The starting design was a 113-residue nanobody set against a largely helical surface of a predicted transcriptional regulator from Budvicia aquatica.

Target sequence: MVRCYLSRMMGERKLKIADVSRATKLPRSTITMLYKETAAQVDFSVVEKLCHYFECHIGDLFEYQRTPSHEQWIREKGRKVTKKLGYWTMHGD

Starting nanobody: DVQLQASGGGSVQAGGSLRLSCVASQNISGINTLGWYRQVPGSQRERVALILGERITYAGSVEGRFTISRDNAKNSIYLQMNNLKPEDSAVYYCRAFYGDIYWGQGTQVTVSS

Predicted structure:
Amino acid sequence: MVRCYLSRMMGERKLKIADVSRATKLPRSTITMLYKETAAQVDFSVVEKLCHYFECHIGDLFEYQRTPSHEQWIREKGRKVTKKLGYWTMHGD
Amino acid sequence: DVQLQASGGGSVQAGGSLRLSCVASQNISGINTLGWYRQVPGSQRERVALILGERITYAGSVEGRFTISRDNAKNSIYLQMNNLKPEDSAVYYCRAFYGDIYWGQGTQVTVSS
């Protein structure tokens, strides 16, 4: 899946959706969908403007996270995967 | 559009101090992204200090020596530069982001040993 880290970047700077929308002149709906990770598409112009605004690279905003492989799941099932989590996890805490 | 006018550069000996000023053409109280950058001829412009929202960040090479500030009543941004080193010699630019990037003209800082 593709993760969008806009909410984390905004939280670190104590920025609200309205602040980002005003500063970038992007619609609030655009910022909201990226913030909530509900966007299915994003224009490159939006990405460029956010990178200019945050002074970051596109890889700071988005990350492709692989679905856990069958091999990784088998290695981790004895330690990490639990019924309570209701999903696959590949990370130790 | 935001027009920015930087000033306060000059020549100083190592260990000295300078204060750069940048005056904006419009009210900056609604602008949450303001910074100072510097450039040596033949190199890319580099970030020195940035205000973004409530967070202030500095380049590692200037942290503890430089302080960025703003005075919304004067539509001004400042860079206080203490304990200056020869490697701080550059043209310094102020920058604002408001819809787009806006740059000041730049002010020369020269630090001699």

Numbering runs sequentially along each chain rather than by an antibody scheme. The binder's CDR1 rested on target Y53, CDR2 reached target E12 through L15, and CDR3 spanned the helices bearing target A23 and H52. Binder Y37, R47, L50 and R95 surrounded the target's E55. All structures were modeled, so read every effect on binding as a prediction, not a measurement.

Round 1 replaced I with V at position 101 in CDR3, where isoleucine leaned on target H52. The predicted interaction was about preserved, and the starting design remained the baseline. Valine kept the histidine contact, although a salt bridge between binder E54 and target K14 disappeared.

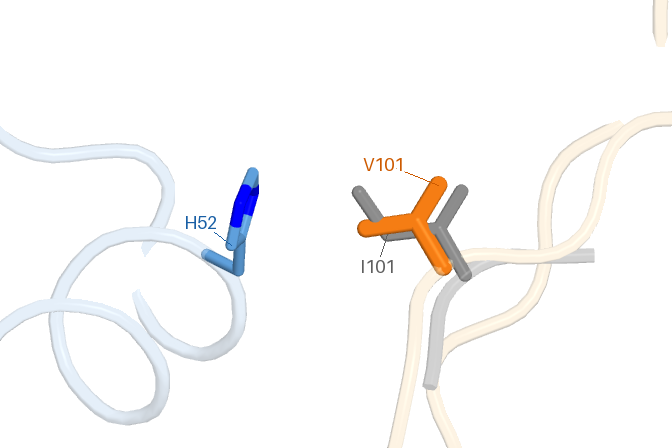
I to V at position 101 beside target H52, with the old side chain gray, the new one orange and the target blue. The close-ups each come from a single predicted structure, whose polar contacts are dashed; the description keeps to bonds found in a majority of the models.

Round 2 tried D to S at position 100, a CDR3 aspartate that only grazed target K49. Predicted binding deteriorated sharply. The variant had no reliable placement, which so slight a contact does not explain.

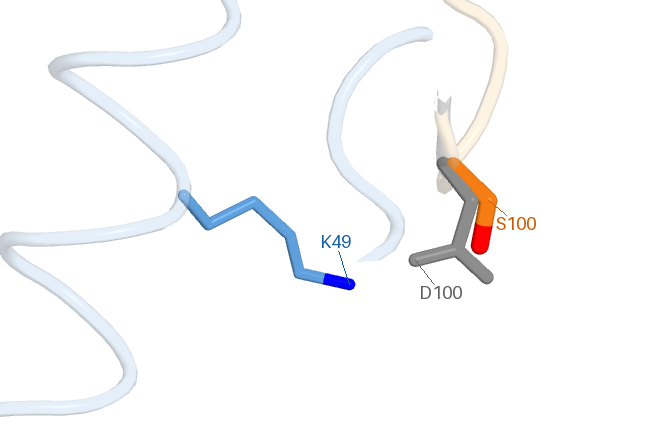
D to S at position 100, overlaid on the earlier pose near target K49.

Round 3 changed F to E at position 97, whose CDR3 ring lay among target A23, T24, K49, H52 and Y53. Computed affinity went far down. No convincing complex emerged, probably because a charged carboxylate could not replace the ring's broad nonpolar surface.

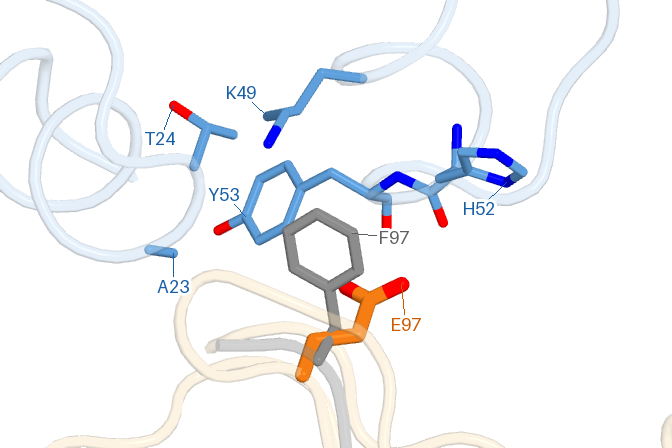
F to E at position 97, overlaid on the earlier pose among target A23, T24, K49, H52 and Y53.

Round 4 made the replacement R to Y at position 95. This CDR3 arginine formed a salt bridge with target E55 and a hydrogen bond to the backbone of target H52. Modeled association was strongly disfavored relative to the baseline. The pose became uncertain, plausibly because neutral tyrosine cannot balance the glutamate's charge.

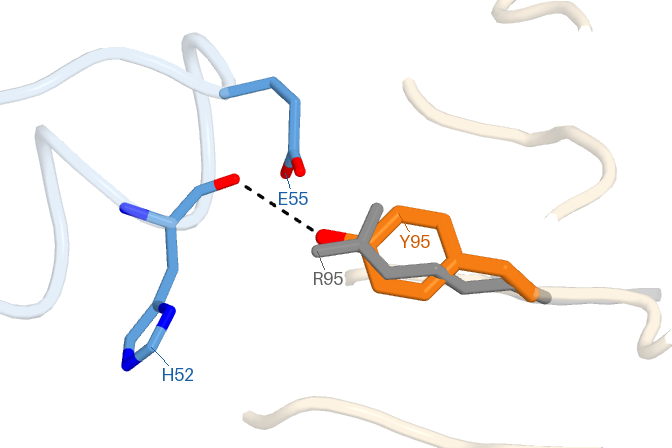
R to Y at position 95, with target H52 and E55.

Round 5 returned to the aspartate skimming target K49, with D to L at position 100. The consequence was a large predicted loss in complex formation. Leucine yielded no dependable pose, suggesting that aspartate offered something neither a small polar group nor a hydrophobic one supplied.

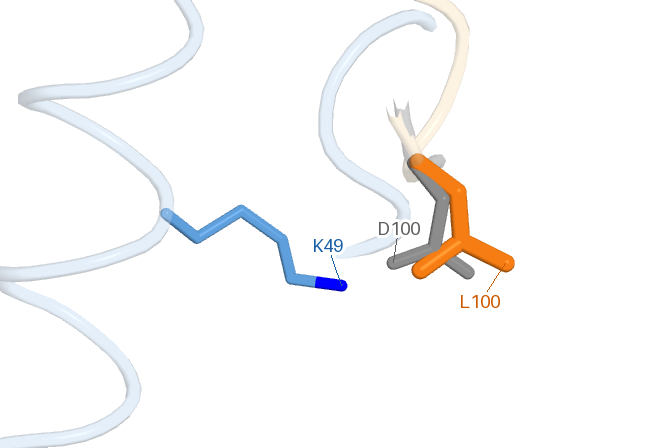
D to L at position 100, overlaid on the earlier pose near target K49.

Round 6 tested I to N at position 101, against target H52. This binder was expected to bind far less avidly than the baseline, and it could not be placed with confidence. Since valine had been tolerated, the position appeared to need nonpolar character more than exact size.

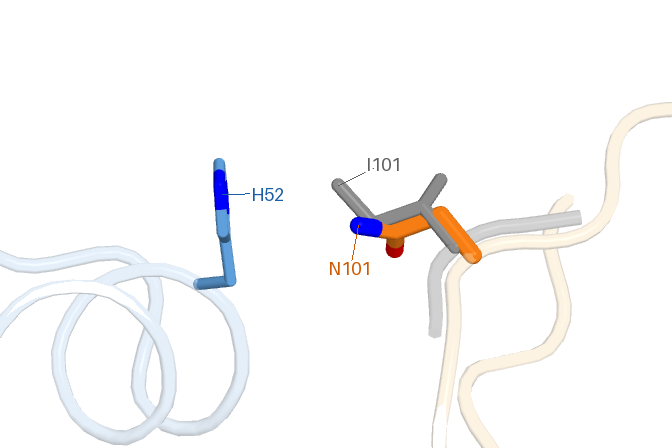
I to N at position 101, overlaid on the earlier pose beside target H52.

Round 7 introduced L to I at position 52 in CDR2, where leucine touched target R13, L15, Y53 and F54. The predicted interaction was strengthened, and this variant became the baseline. Isoleucine retained only target R13 and F54, while binder F97 lost touch with target A23. The contacts alone do not explain the gain, though branching nearer the backbone may have fitted better.

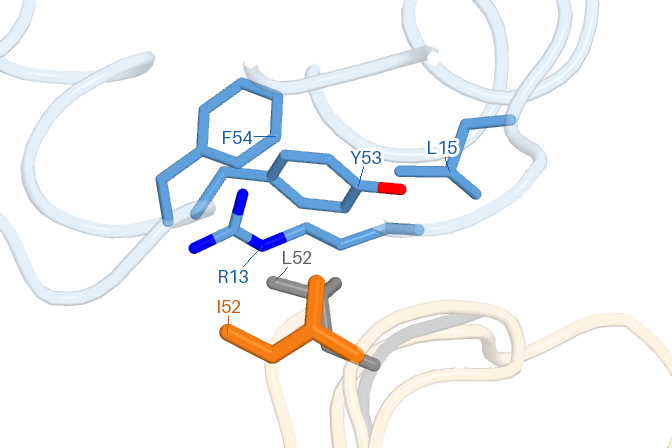
L to I at position 52, with target R13, L15, Y53 and F54.

Round 8 changed Y to D at position 98, a CDR3 tyrosine then lying against target R22, A23 and K25. Predicted binding deteriorated. No pose was well defined despite the nearby positive charges, so the ring's surface probably mattered more than an added negative charge.

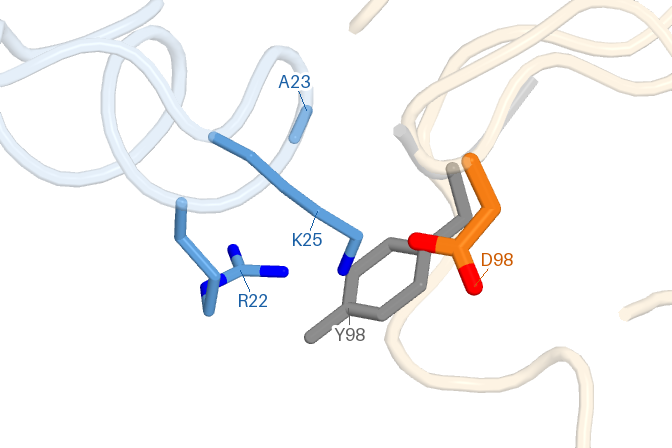
Y to D at position 98, with target R22, A23 and K25.

Round 9 tried G to M at position 99, where the CDR3 backbone hydrogen-bonded to target K49 and to the backbone of target A23. Computed affinity fell steeply, leaving no trustworthy pose. Glycine permits close approaches and unusual backbone angles, either of which methionine may have prevented.

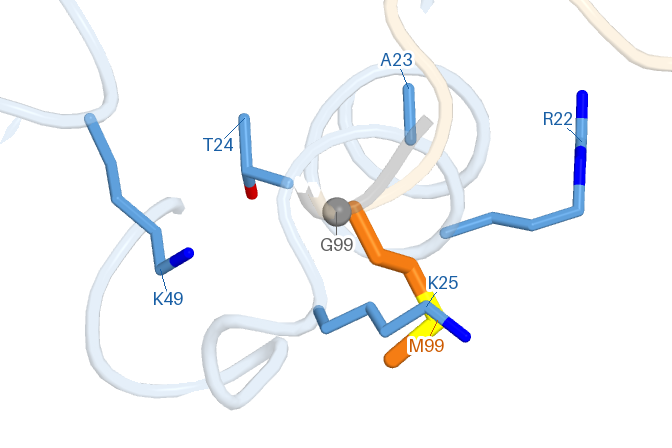
G to M at position 99, overlaid on the earlier pose near target R22 through K25 and K49.

Round 10 made the replacement D to G at position 100, which had no consistent target contact in this baseline. Modeled association was heavily disfavored, and the placement was unresolved. With serine, leucine and glycine all costly, aspartate may have been supporting the shape of CDR3.

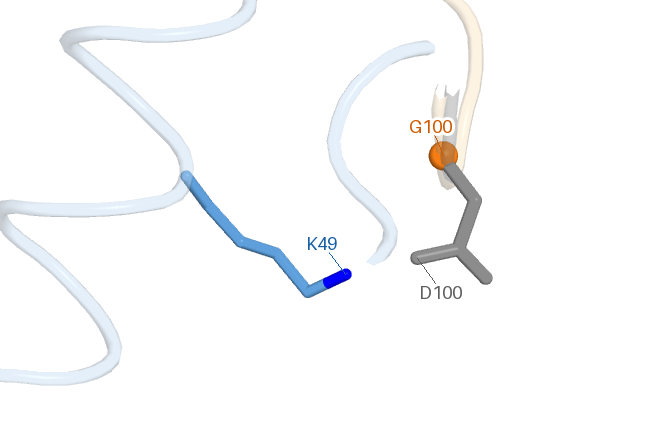
D to G at position 100, overlaid on the earlier pose near target K49.

Round 11 tested T to L at position 33 in CDR1. Threonine sat against target Y53 and hydrogen-bonded to its backbone. The prediction was a large loss in complex formation. No clear arrangement emerged, perhaps because leucine added bulk while removing the hydroxyl.

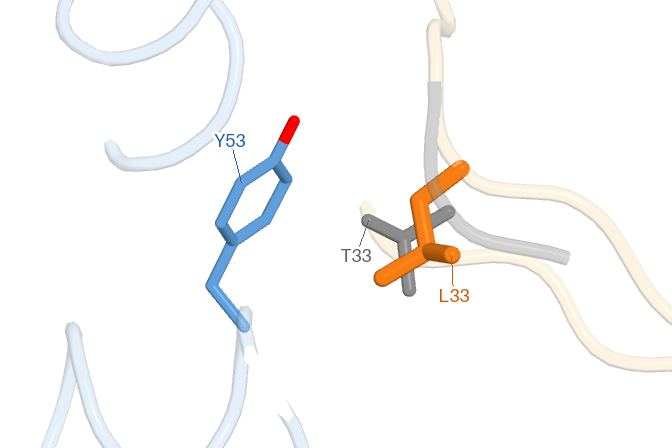
T to L at position 33, with target Y53.

Round 12 changed N to T at position 32, a CDR1 asparagine then touching target L15 and Y53. This binder was expected to bind more avidly and became the baseline, carrying I52 with it. Threonine kept both contacts and hydrogen-bonded to target Y53, a likely contribution. Elsewhere, binder R47 gained a salt bridge with target E55 and a hydrogen bond to its backbone, and binder I52 reached the same glutamate. Binder R95 lost its bond to the target H52 backbone.

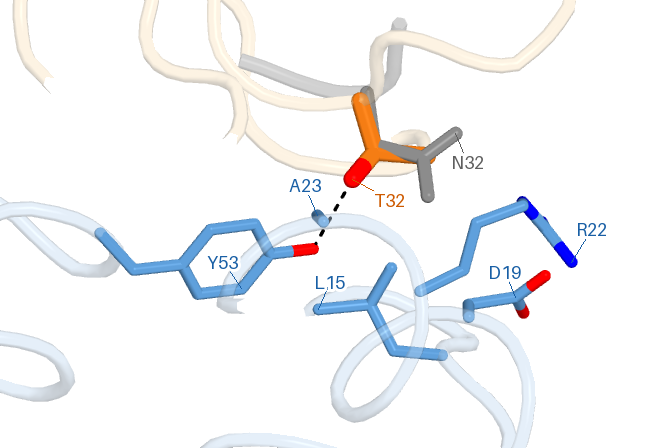
N to T at position 32, with target L15, D19, R22, A23 and Y53.

Round 13 introduced L to N at position 50 in CDR2, where leucine rested against target E55. The predicted interaction was strengthened, so N50 joined T32 and I52 in the baseline. Asparagine kept the contact and added a hydrogen bond, and its amide probably suited the carboxylate better than a hydrocarbon had. Binder T33 and Y37 also settled against target E55, and binder R95 recovered its bond to target H52.

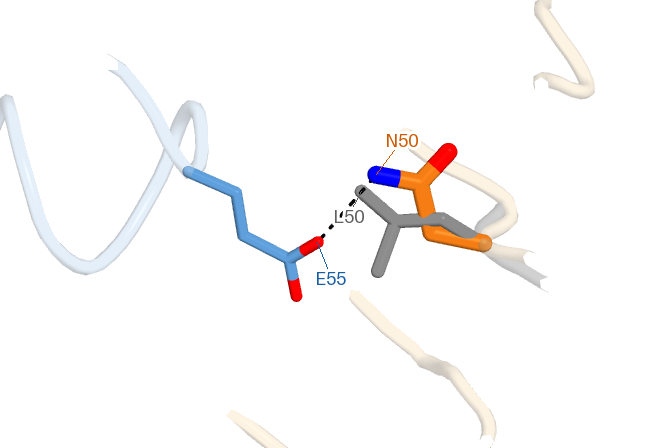
L to N at position 50, with target E55.

Round 14 tried I to Y at position 52, now nestled against target R13, F54 and E55. Predicted binding deteriorated severely, with no credible pose. A space that accepted leucine and isoleucine may have been too tight for an aromatic ring.

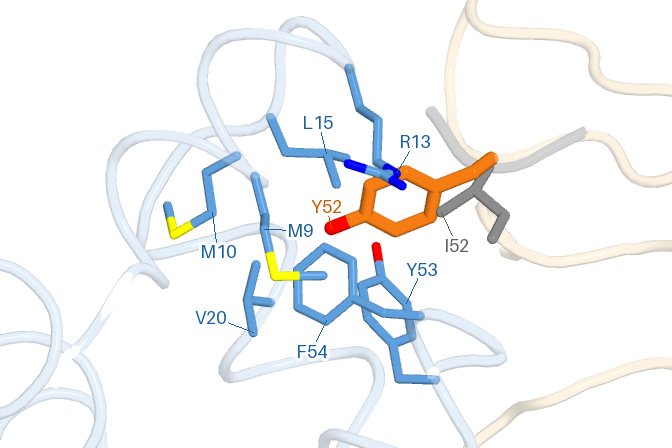
I to Y at position 52, overlaid on the earlier pose among target residues including R13, L15, Y53 and F54.

Round 15 tested E to W at position 54. This CDR2 glutamate lay along target K14 and shared a backbone-to-backbone hydrogen bond with target R13. Computed affinity dropped far below the baseline. The binder shifted, and tryptophan merely brushed target E12, suggesting that the bulky ring was incompatible with the earlier backbone pairing.

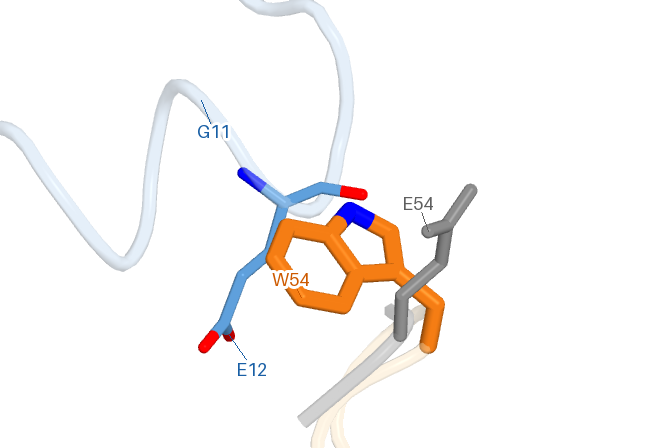
E to W at position 54 near target G11 and E12, with the old binder overlaid on the new pose.

Round 16 changed R to F at position 55 in CDR2. Arginine formed a salt bridge with target E12 while lying against the like-charged target R13. Modeled association was strongly disfavored. The variant lacked a reliable pose, possibly because it exchanged a charge pair for a rigid nonpolar ring in charged surroundings.

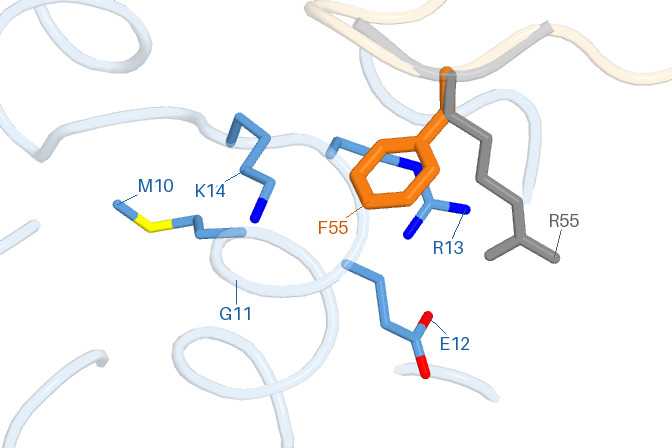
R to F at position 55, overlaid on the earlier pose beside target M10 through K14.

Round 17 reversed that charge beside target E12 and R13, with R to D at position 55. The result was a predicted loss in complex formation. Aspartate still touched target R13, but the bridge to target E12 was gone. That bridge apparently outweighed any repulsion between the arginines.

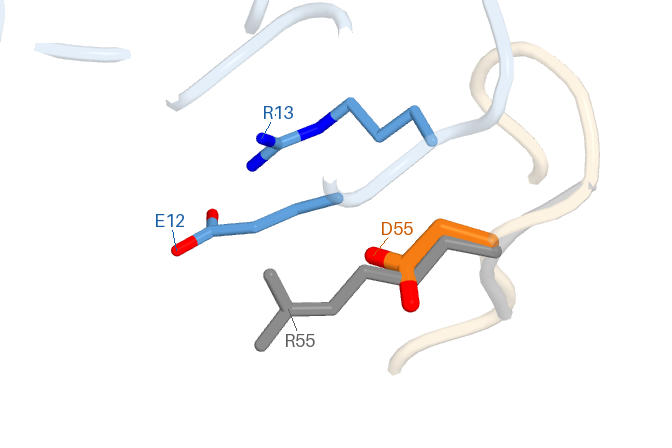
R to D at position 55, with target E12 and R13.

The best design combined N to T at position 32, L to N at position 50 and L to I at position 52. Its interface was modeled with confidence, and its predicted binding was far better than that of the start.

Final nanobody: DVQLQASGGGSVQAGGSLRLSCVASQNISGITTLGWYRQVPGSQRERVANIIGERITYAGSVEGRFTISRDNAKNSIYLQMNNLKPEDSAVYYCRAFYGDIYWGQGTQVTVSS

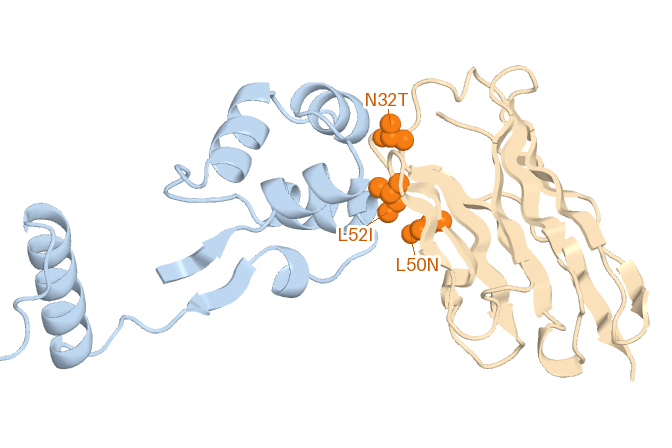
The final complex, with the target pale blue, the binder pale orange and the side chains changed from the start as orange spheres.

For this target, the predictions favor surrounding its E55 with polar partners: arginine at binder position 95, tyrosine at 37 and asparagine at 50. Target Y53 is best met by small hydroxyl-bearing threonines at 32 and 33, and target R13 and F54 by a compact, branched isoleucine at 52. In the binder's CDR3, they favor aromatic rings at 97 and 98, glycine at 99, aspartate at 100 despite its scant contact, and a nonpolar side chain at 101. Binder E54 and R55 are best kept beside target E12 through K14. The predictions argue against aromatic replacements at binder positions 52, 54, 55 and 95, added bulk at 33 or 99, and acidic side chains at 55, 97 or 98.